The binder covered a largely hydrophobic patch of a carboxylic ester hydrolase from Mesorhabditis belari, where a β-strand offered its backbone for pairing and helices lay on either side. The binder was a minibinder of 63 residues. All structures and all gains or losses in binding described here were predicted by computation, and none was checked by experiment.

Target sequence: MRLLFCALLLKVMATGLPQGRLLKDGISAWLGVRYADQPERFQRASLANDWKDEPGNSMDKPAKACPQAKFFPGLETSEDCLFLNVFGPTNPPSASSLLPVIVYIHGGAYKFGSGNEFTVENLGNLSSHDNVIVVTVQYRLSVLGFFYPHFPSSKFHPNLGLDDTHLAIKFISKNIHEFGGDPSQITLIGHSAGACSAHALAISTAVDQGALIFPK

Starting binder: MRPELPATAAELRRAIAAGRPQRVRGTRLTVAEFRQLRRWLLRFARTAGKDPDDFVVIRLRPS

This is the structural model for those sequences.
Amino acid sequence: MRLLFCALLLKVMATGLPQGRLLKDGISAWLGVRYADQPERFQRASLANDWKDEPGNSMDKPAKACPQAKFFPGLETSEDCLFLNVFGPTNPPSASSLLPVIVYIHGGAYKFGSGNEFTVENLGNLSSHDNVIVVTVQYRLSVLGFFYPHFPSSKFHPNLGLDDTHLAIKFISKNIHEFGGDPSQITLIGHSAGACSAHALAISTAVDQGALIFPK
Amino acid sequence: MRPELPATAAELRRAIAAGRPQRVRGTRLTVAEFRQLRRWLLRFARTAGKDPDDFVVIRLRPS
């Protein structure tokens, strides 16, 4: 009984995360990690409260993309899309050995794209080879993320997709240590529109005013 | 969190070529740090099949 109790206690202490998807080389992918509660349309999102204990989410399947124009047949979308993916060691290192974190922000002219642009295998290999935590985020797109009314209204917030990205970074800063990531070593990499988002977040005060400064 | 060093691939290449610690957009880094940032940027660009010059890298620092 004592050995069973010790084994059970160690099992509980070693597993704070859902299973995710096991990959090669001691790497796992935690797919479809909720960073924000689903907002009402055209409203700011808020940080997810119970992301680890979300019912029915074992983090082994990617979330659907945010609503967007259908360039490719078969792309599944949902308005419940404020999720990210995490790639890192299956057994996260202790606090003394936390890893650098790379956050990828996809492009697509704020109209299309998702957190699932790369194959799970490619990101798992990047995580293993460079010994880093990799995070890919998604954010609201098109009119749902970037609605600009012609007249002033307190009901509508421009640049909600940028607010979503900022919220994802807050989530990562708060929680990435659960995955073995060092919140003091976070690097953003943005492509195209995602590069604009990364640069706008560098100027942080622009997010709350609904104005953006685009780097190009 | 405090964003630092919004840099393109070209800016990183120039900083590495200088061969010493220097500032890019007000952030001072070593050659090794610039090489690491450029390596990560280029891996994402290569994996995506996209032009590295369309990417930006930014470090975040604790406030």
């Amino acid at each position: 009984m004592r050995l069973l109790f010790c084994a059970l206690l160690l099992k509980v202490m070693a597993t704070g995360l859902p299973q995710g998807r096991l990959l090669k080389d001691g790497i796992s992918a935690w797919l479809g990690v909720r960073y924000a509660d689903q907002p009402e349309r055209f409203q700011r999102a808020s940080l997810a409260n119970d992301w680890k204990d979300e019912p029915g989410n074992s983090m082994d399947k990617p979330a659907k993309a945010c609503p967007q124009a259908k360039f490719f047949p078969g792309l599944e979308t949902s308005e419940d899309c404020l999720f990210l993916n995490v790639f890192g060691p299956t057994n996260p290192p202790s606090a003394s050995s936390l890893l650098p974190v790379i956050v990828y922000i996809h492009g697509g002219a704020y109209k299309f794209g998702s957190g699932n642009e790369f194959t799970v295998e490619n990101l798992g290999n990047l995580s293993s080879h460079d010994n880093v935590i990799v995070v890919t985020v998604q954010y609201r797109l098109s009119v749902l993320g970037f609605f600009y009314p012609h007249f002033p209204s307190s009901k509508f917030h421009p640049n909600l997709g940028l607010d979503d990205t900022h919220l994802a970074i807050k989530f990562i800063s708060k929680n990435i240590h659960e995955f073995g990531g060092d919140p003091s070593q976070i690097t953003l990499i943005g492509h195209s529109a995602g590069a604009c988002s990364a640069h706008a977040l560098a100027i942080s005060t622009a997010v709350d005013q609904g104005a953006l400064i685009f780097p190009k | 969190m405090r964003p630092e060093l919004p840099a393109t691939a070209a800016e990183l290449r120039r900083a590495i070529a200088a061969g010493r610690p220097q500032r890019v957009r007000g952030t001072r880094l070593t050659v090794a740090e610039f090489r690491q940032l450029r390596r990560w940027l280029l891996r994402f660009a290569r994996t995506a099949g996209k032009d590295p010059d369309d990417f930006v890298v930014i470090r975040l620092r604790p406030s």

In the starting model, the binder's fourth strand and the loop before it ran along the target's strand, with backbone hydrogen bonds from binder D54, V56, I58 and L60 to target S192, G190, L188 and I186, respectively. On one side, the binder's second helix set W40 and F44 against a patch that included target I102, F118 and L126. On the other, binder P3 and P6 rested on target A202 and H199. Each trial was built on the parent, meaning the best design so far, and compared with it.

In trial 1, grafting K50L/F55N onto the parent sharply loosened its predicted grip on the target. Binder K50, in a loop, had formed a salt bridge with target E117, and both it and F55, on the pairing strand, had touched target H191. The variant could not be placed on the target with confidence, so its contacts were unknown. Losing a charge pair or an aromatic ring could have mattered, and the trial could not separate them.

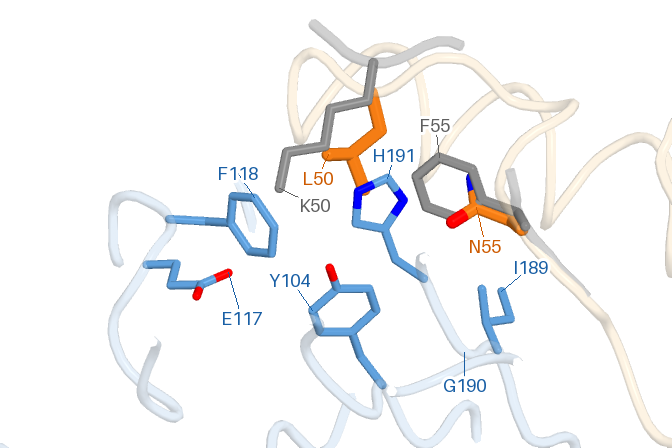
K50L/F55N near target E117, I189 and H191, with old side chains in gray, new ones in orange and target residues in blue. Each close-up shows one of several predicted models, with close polar atoms joined by dashes; the text follows the consensus of the predictions, so the two can differ.

In the K50R/R59K variant of trial 2, predicted recognition of the target was intact. Arginine at binder position 50 preserved the salt bridge to target E117 and the contact with H191. Lysine at 59 only grazed target I186 and T187, as arginine had. Both swaps conserved charge and contacts, and the parent stayed.

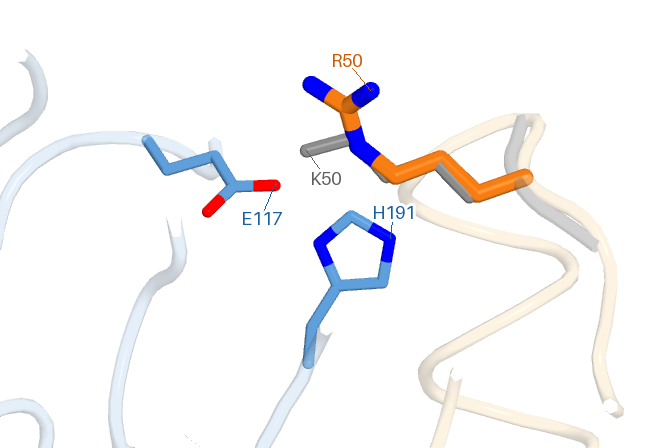
K50R beside target E117 and H191.

Trial 3 set variant D54N/V56P against the target, with a large loss in computed affinity. Binder D54 and V56 had bonded through their backbones to target S192 and G190, and the variant yielded no reliable binding geometry. Proline lacks an amide hydrogen and restricts the backbone, so it plausibly disrupted strand pairing, although D54N was not tested alone.

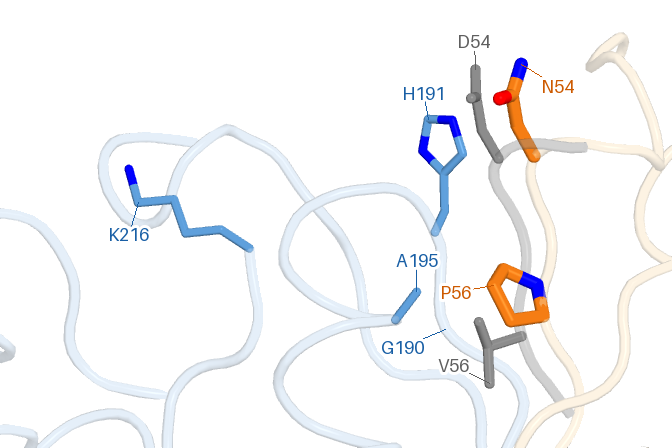
D54N/V56P near target G190, H191 and A195.

Adding D53E/F55L to the parent in trial 4 weakened its modelled hold. Neither acidic residue at binder loop position 53 touched the target consistently. L55 kept the contact with target H191 and reached I189, but the binder shifted and its P3 left target A202. Leucine may have been a poorer substitute for a flat ring than its contacts suggested.

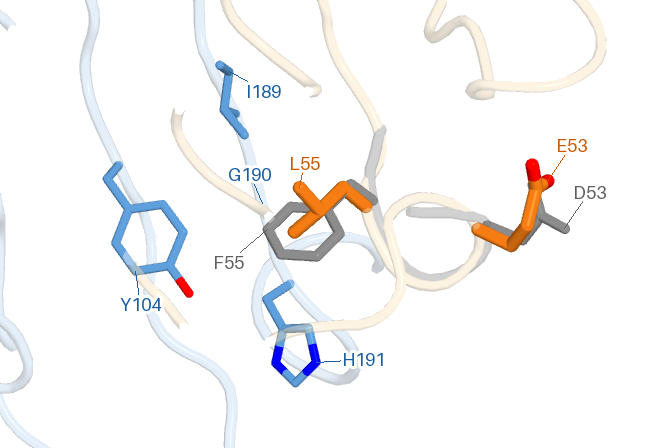
D53E/F55L near target Y104, I189 and H191.

In trial 5, the W40F/L60F variant was predicted to recognize the target far more poorly. Binder W40 had spread across target P100, I102, D130, V132 and T187. The smaller phenylalanine kept I102 and D130 but traded the rest for L126 and I189. On the strand, binder F60 retained its backbone bond but exchanged target L188 for V207. The binder moved, and its R43 lost a hydrogen bond to target H129. Either change in size could have unseated it.

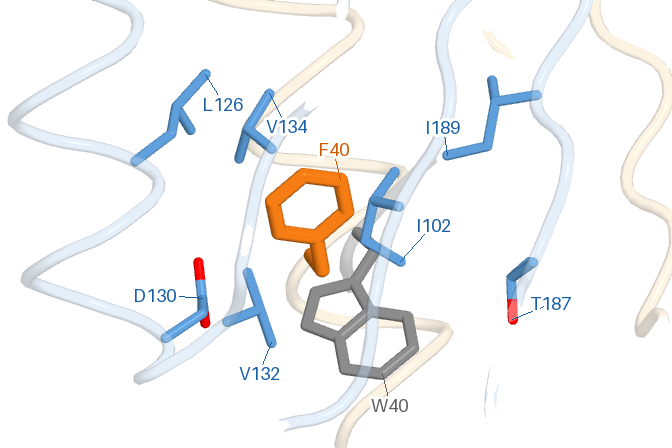
W40F among target I102, L126, D130, V132 and T187.

Variant P3V/V56A, in trial 6, showed essentially no change in predicted affinity and was not kept. Binder V3 lay on target A202 as proline had. Binder A56 maintained the backbone bond to target G190 and touched A195 and H199, while binder P6 lost H199. Position 56 apparently did not need valine's branched side chain as long as the backbone could pair.

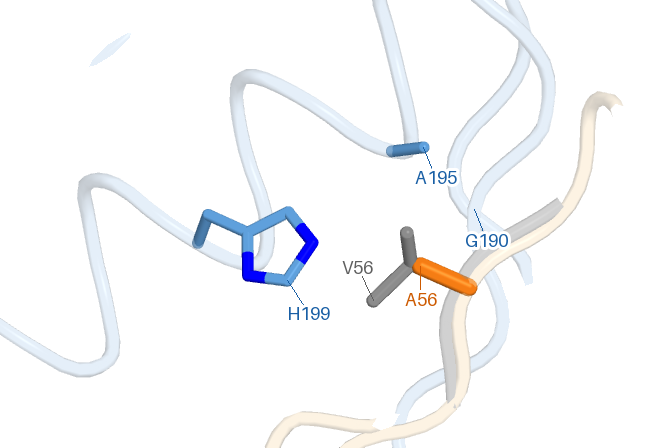
V56A beside target G190, A195 and H199.

Introducing A48Y/R59H in trial 7 greatly weakened the computed grip. Binder A48, on the helix, had sat against target F118, and tyrosine reached E117 as well. Binder H59 gained a contact with target Q185 and a hydrogen bond to T187. These additions came with a shift of the binder, so one reading is that the bulky tyrosine pushed it out of place, though the histidine could also have contributed.

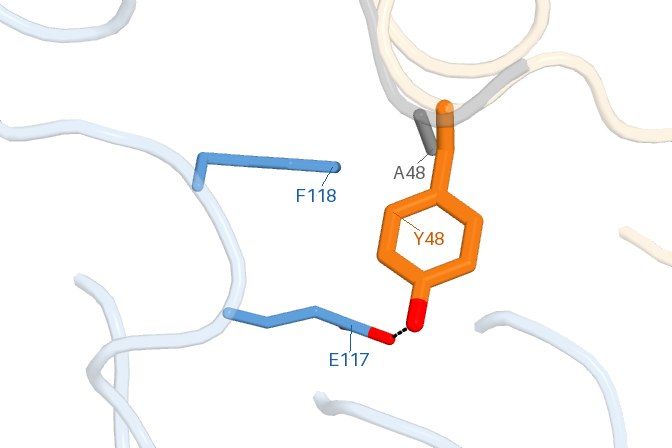
A48Y beside target E117 and F118.

With P6G/I58F in trial 8, modelled recognition was about the same, and the parent remained. Glycine at binder position 6 gave up the contact with target H199. Binder F58 kept its backbone bond to target L188 and extended from A198 to H199 and A202. The ring may have covered surface that proline vacated, hiding a loss behind a gain.

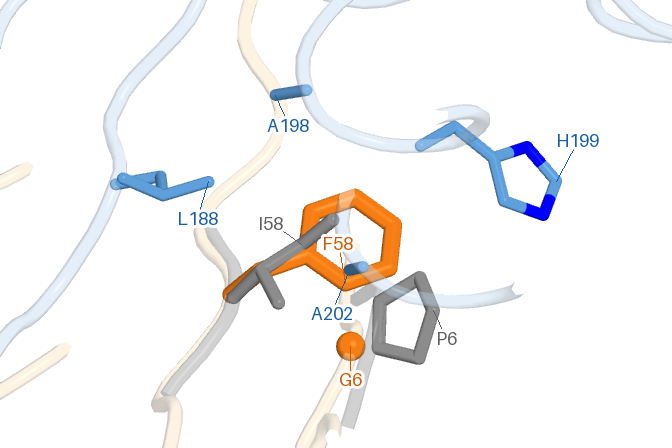
P6G/I58F near target L188, A198, H199 and A202.

Trial 9 assessed F44M/T47V and found no clear change in predicted affinity. Methionine at binder position 44 kept target Y104, F118 and I189 but lost I102, L126 and V134. Binder V47, similar in shape to threonine, stayed on target F118 and N122. Elsewhere, binder R39 gained a salt bridge to target D130, while the bonds from binder R43 to target H129 and from binder K50 to target E117 disappeared. This part of the helix seemed to tolerate other hydrophobic side chains, but the changes were not adopted.

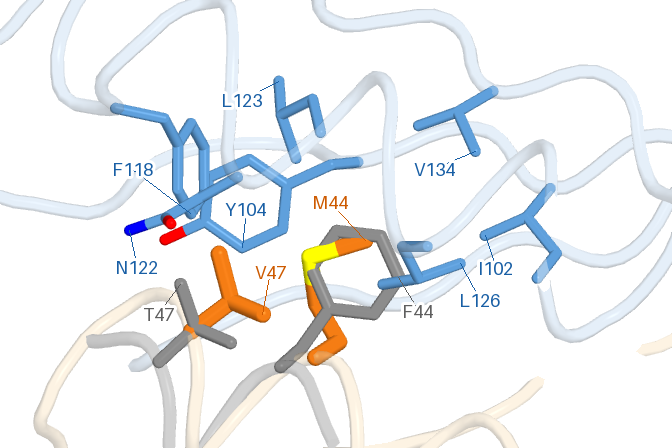
F44M/T47V among target I102, Y104, F118, N122 and L126.

Grafting P6V/K50V onto the parent in trial 10 improved its predicted grip, and this variant became the new parent. Binder V6 only brushed target H199 and A202, and V50 kept H191 while giving up the salt bridge to E117. Elsewhere, binder W40 gained a hydrogen bond to target D130 and binder I58 settled against target L188, though binder R43 lost its bond to target H129. The changed residues' own contacts did not explain the gain, which may have come from better seating nearby. The salt bridge appeared dispensable, turning suspicion in trial 1 toward F55N.

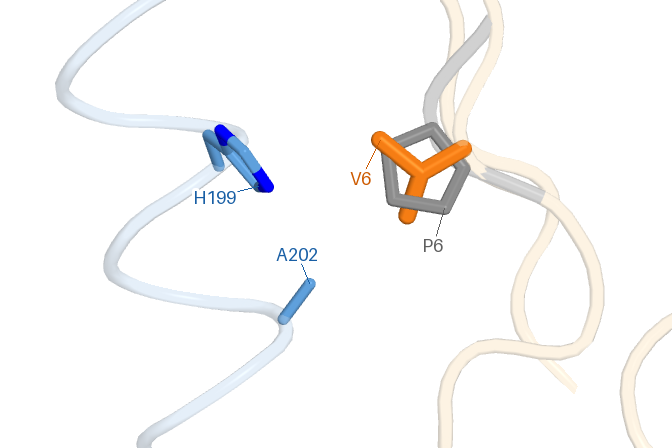
P6V beside target H199 and A202.

In the V6P/F55L variant of trial 11, computed recognition was poorer. The restored binder P6 lay on target H199 again, and L55 touched target I189 and H191, as F55 did in this parent. However, the hydrogen bond from binder W40 to target D130 and the packing of binder I58 on target L188 both vanished. F55L had now featured in two predicted losses, but the reversal at position 6 might also have been responsible here.

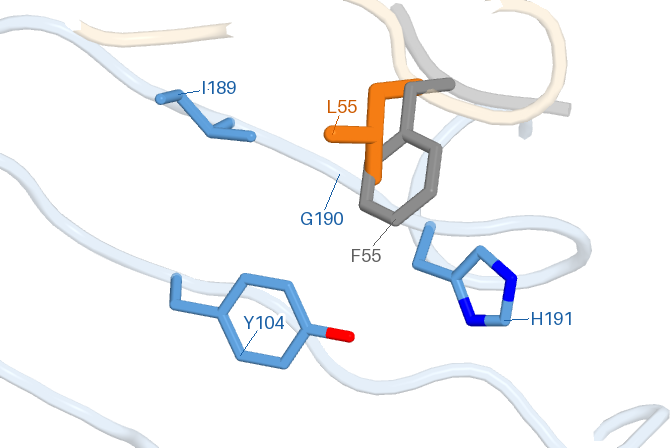
F55L near target Y104, I189 and H191.

Variant D54L/L60F, in trial 12, registered a loss in predicted affinity. Binder L54 kept the backbone bond to target S192, and F60 kept the bond to target I186 and the packing on I186 and L188. The contacts offered no explanation. Since L60F had also been present in trial 5, a rigid ring may have fitted this spot less well than leucine.

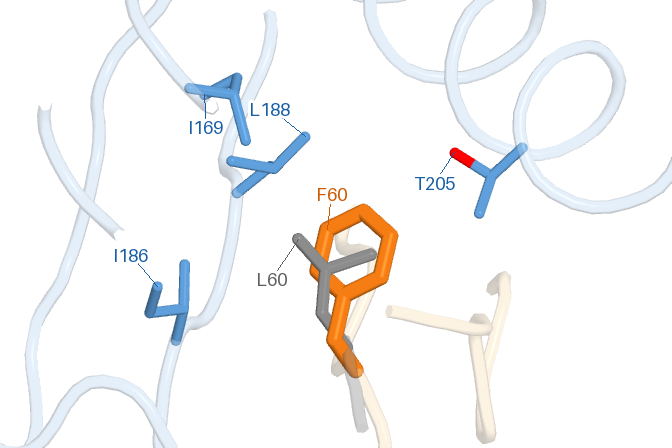
L60F near target I169, I186, L188 and T205.

Placing R59V/L60S on the parent in trial 13 severely loosened its modelled hold. Binder V59 remained as marginal to target I186 and T187 as arginine had been. Binder S60, however, lost the backbone bond to target I186 and the packing on I186 and L188, keeping only a light touch on S184 and I186. Binder P3 also left target T205. A small polar side chain probably could not anchor this end of the strand on a hydrophobic surface.

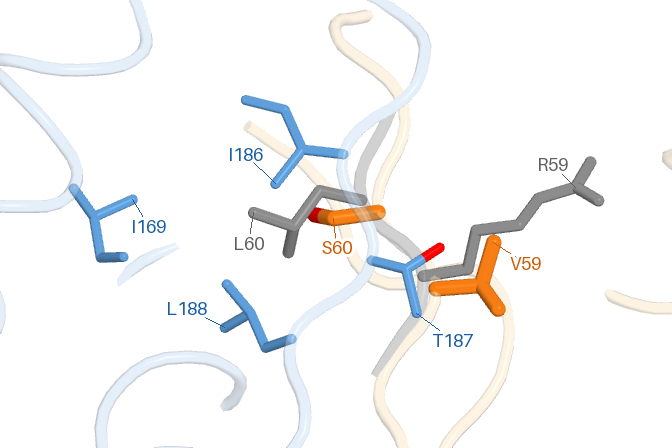
R59V/L60S near target I186, T187 and L188.

For F55N/L60S in trial 14, predicted recognition was much poorer. Binder N55 held on to target H191 but lost I189, and S60 again lost its backbone bond and packing. Between them, binder I58 slipped off target L188. Both ends of the pairing strand had exchanged hydrophobic bulk for a polar group, which likely weakened its attachment, though each change's share was unknown.

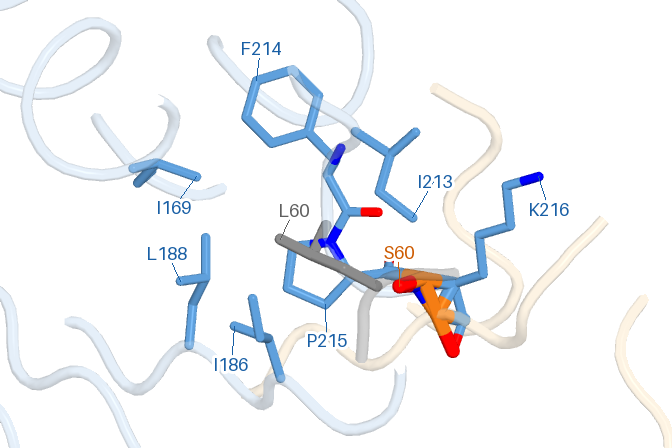
L60S near target I169, I186 and L188.

Trial 15 tested variant P3V/V56R, with a gain in computed affinity, and both changes were kept. Binder V3 stayed on target A202 and exchanged T205 for A206, a pair of small hydrophobic side chains suited to valine. Binder R56 preserved the backbone bond to target G190 and the packing on A195, with no new salt bridge to explain the gain. P3V had been neutral alongside V56A, which hinted at a role for arginine, but the parents differed and neither change was isolated.

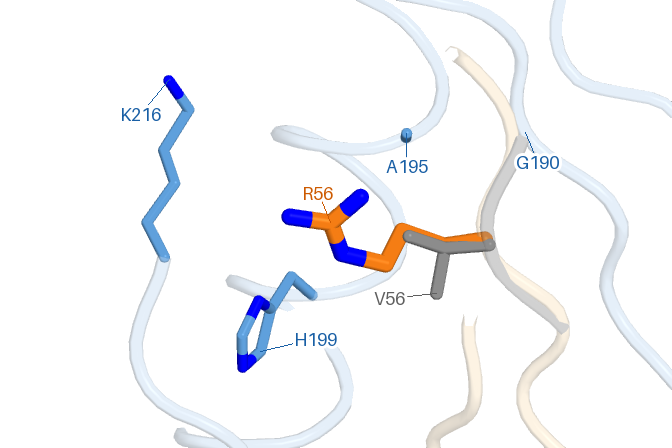
V56R near target G190, A195, H199 and K216.

The best design overall carried P3V/P6V/K50V/V56R. It was predicted to bind far better than the starting binder, and its interface was modelled with confidence.

Final binder: MRVELVATAAELRRAIAAGRPQRVRGTRLTVAEFRQLRRWLLRFARTAGVDPDDFRVIRLRPS

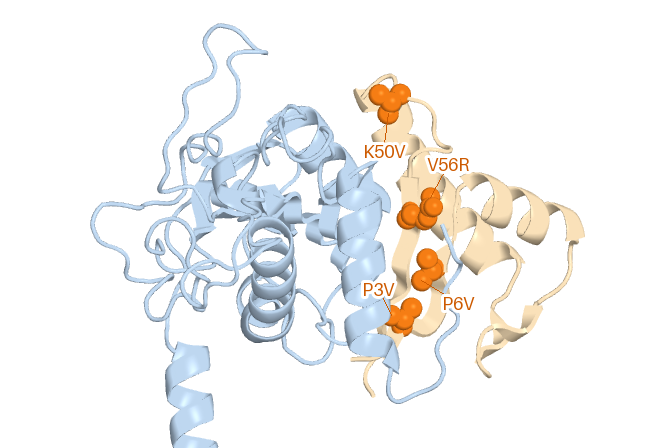
The final complex, with the target in pale blue, the binder in pale orange and side chains that differ from the start as orange spheres.

Taken together, the predictions favored a binder that paired with the target's strand through backbone bonds at binder positions 54, 56, 58 and 60, with hydrophobic side chains along it. They favored phenylalanine at 55 against target I189 and H191, isoleucine or phenylalanine at 58 by target A198, and leucine at 60 on target I186 and L188. Position 56 accepted valine, alanine or arginine. On the binder's helix, they favored tryptophan at 40, phenylalanine or methionine at 44, and a small residue at 48 against target F118. Valines at binder positions 3, 6 and 50 belonged to the best combination, and the salt bridge to target E117 was unnecessary. Because changes always came in pairs, the warnings remained inferences: the predictions argued against proline at 56, leucine or asparagine at 55, serine or phenylalanine at 60, a smaller ring at 40, and tyrosine at 48.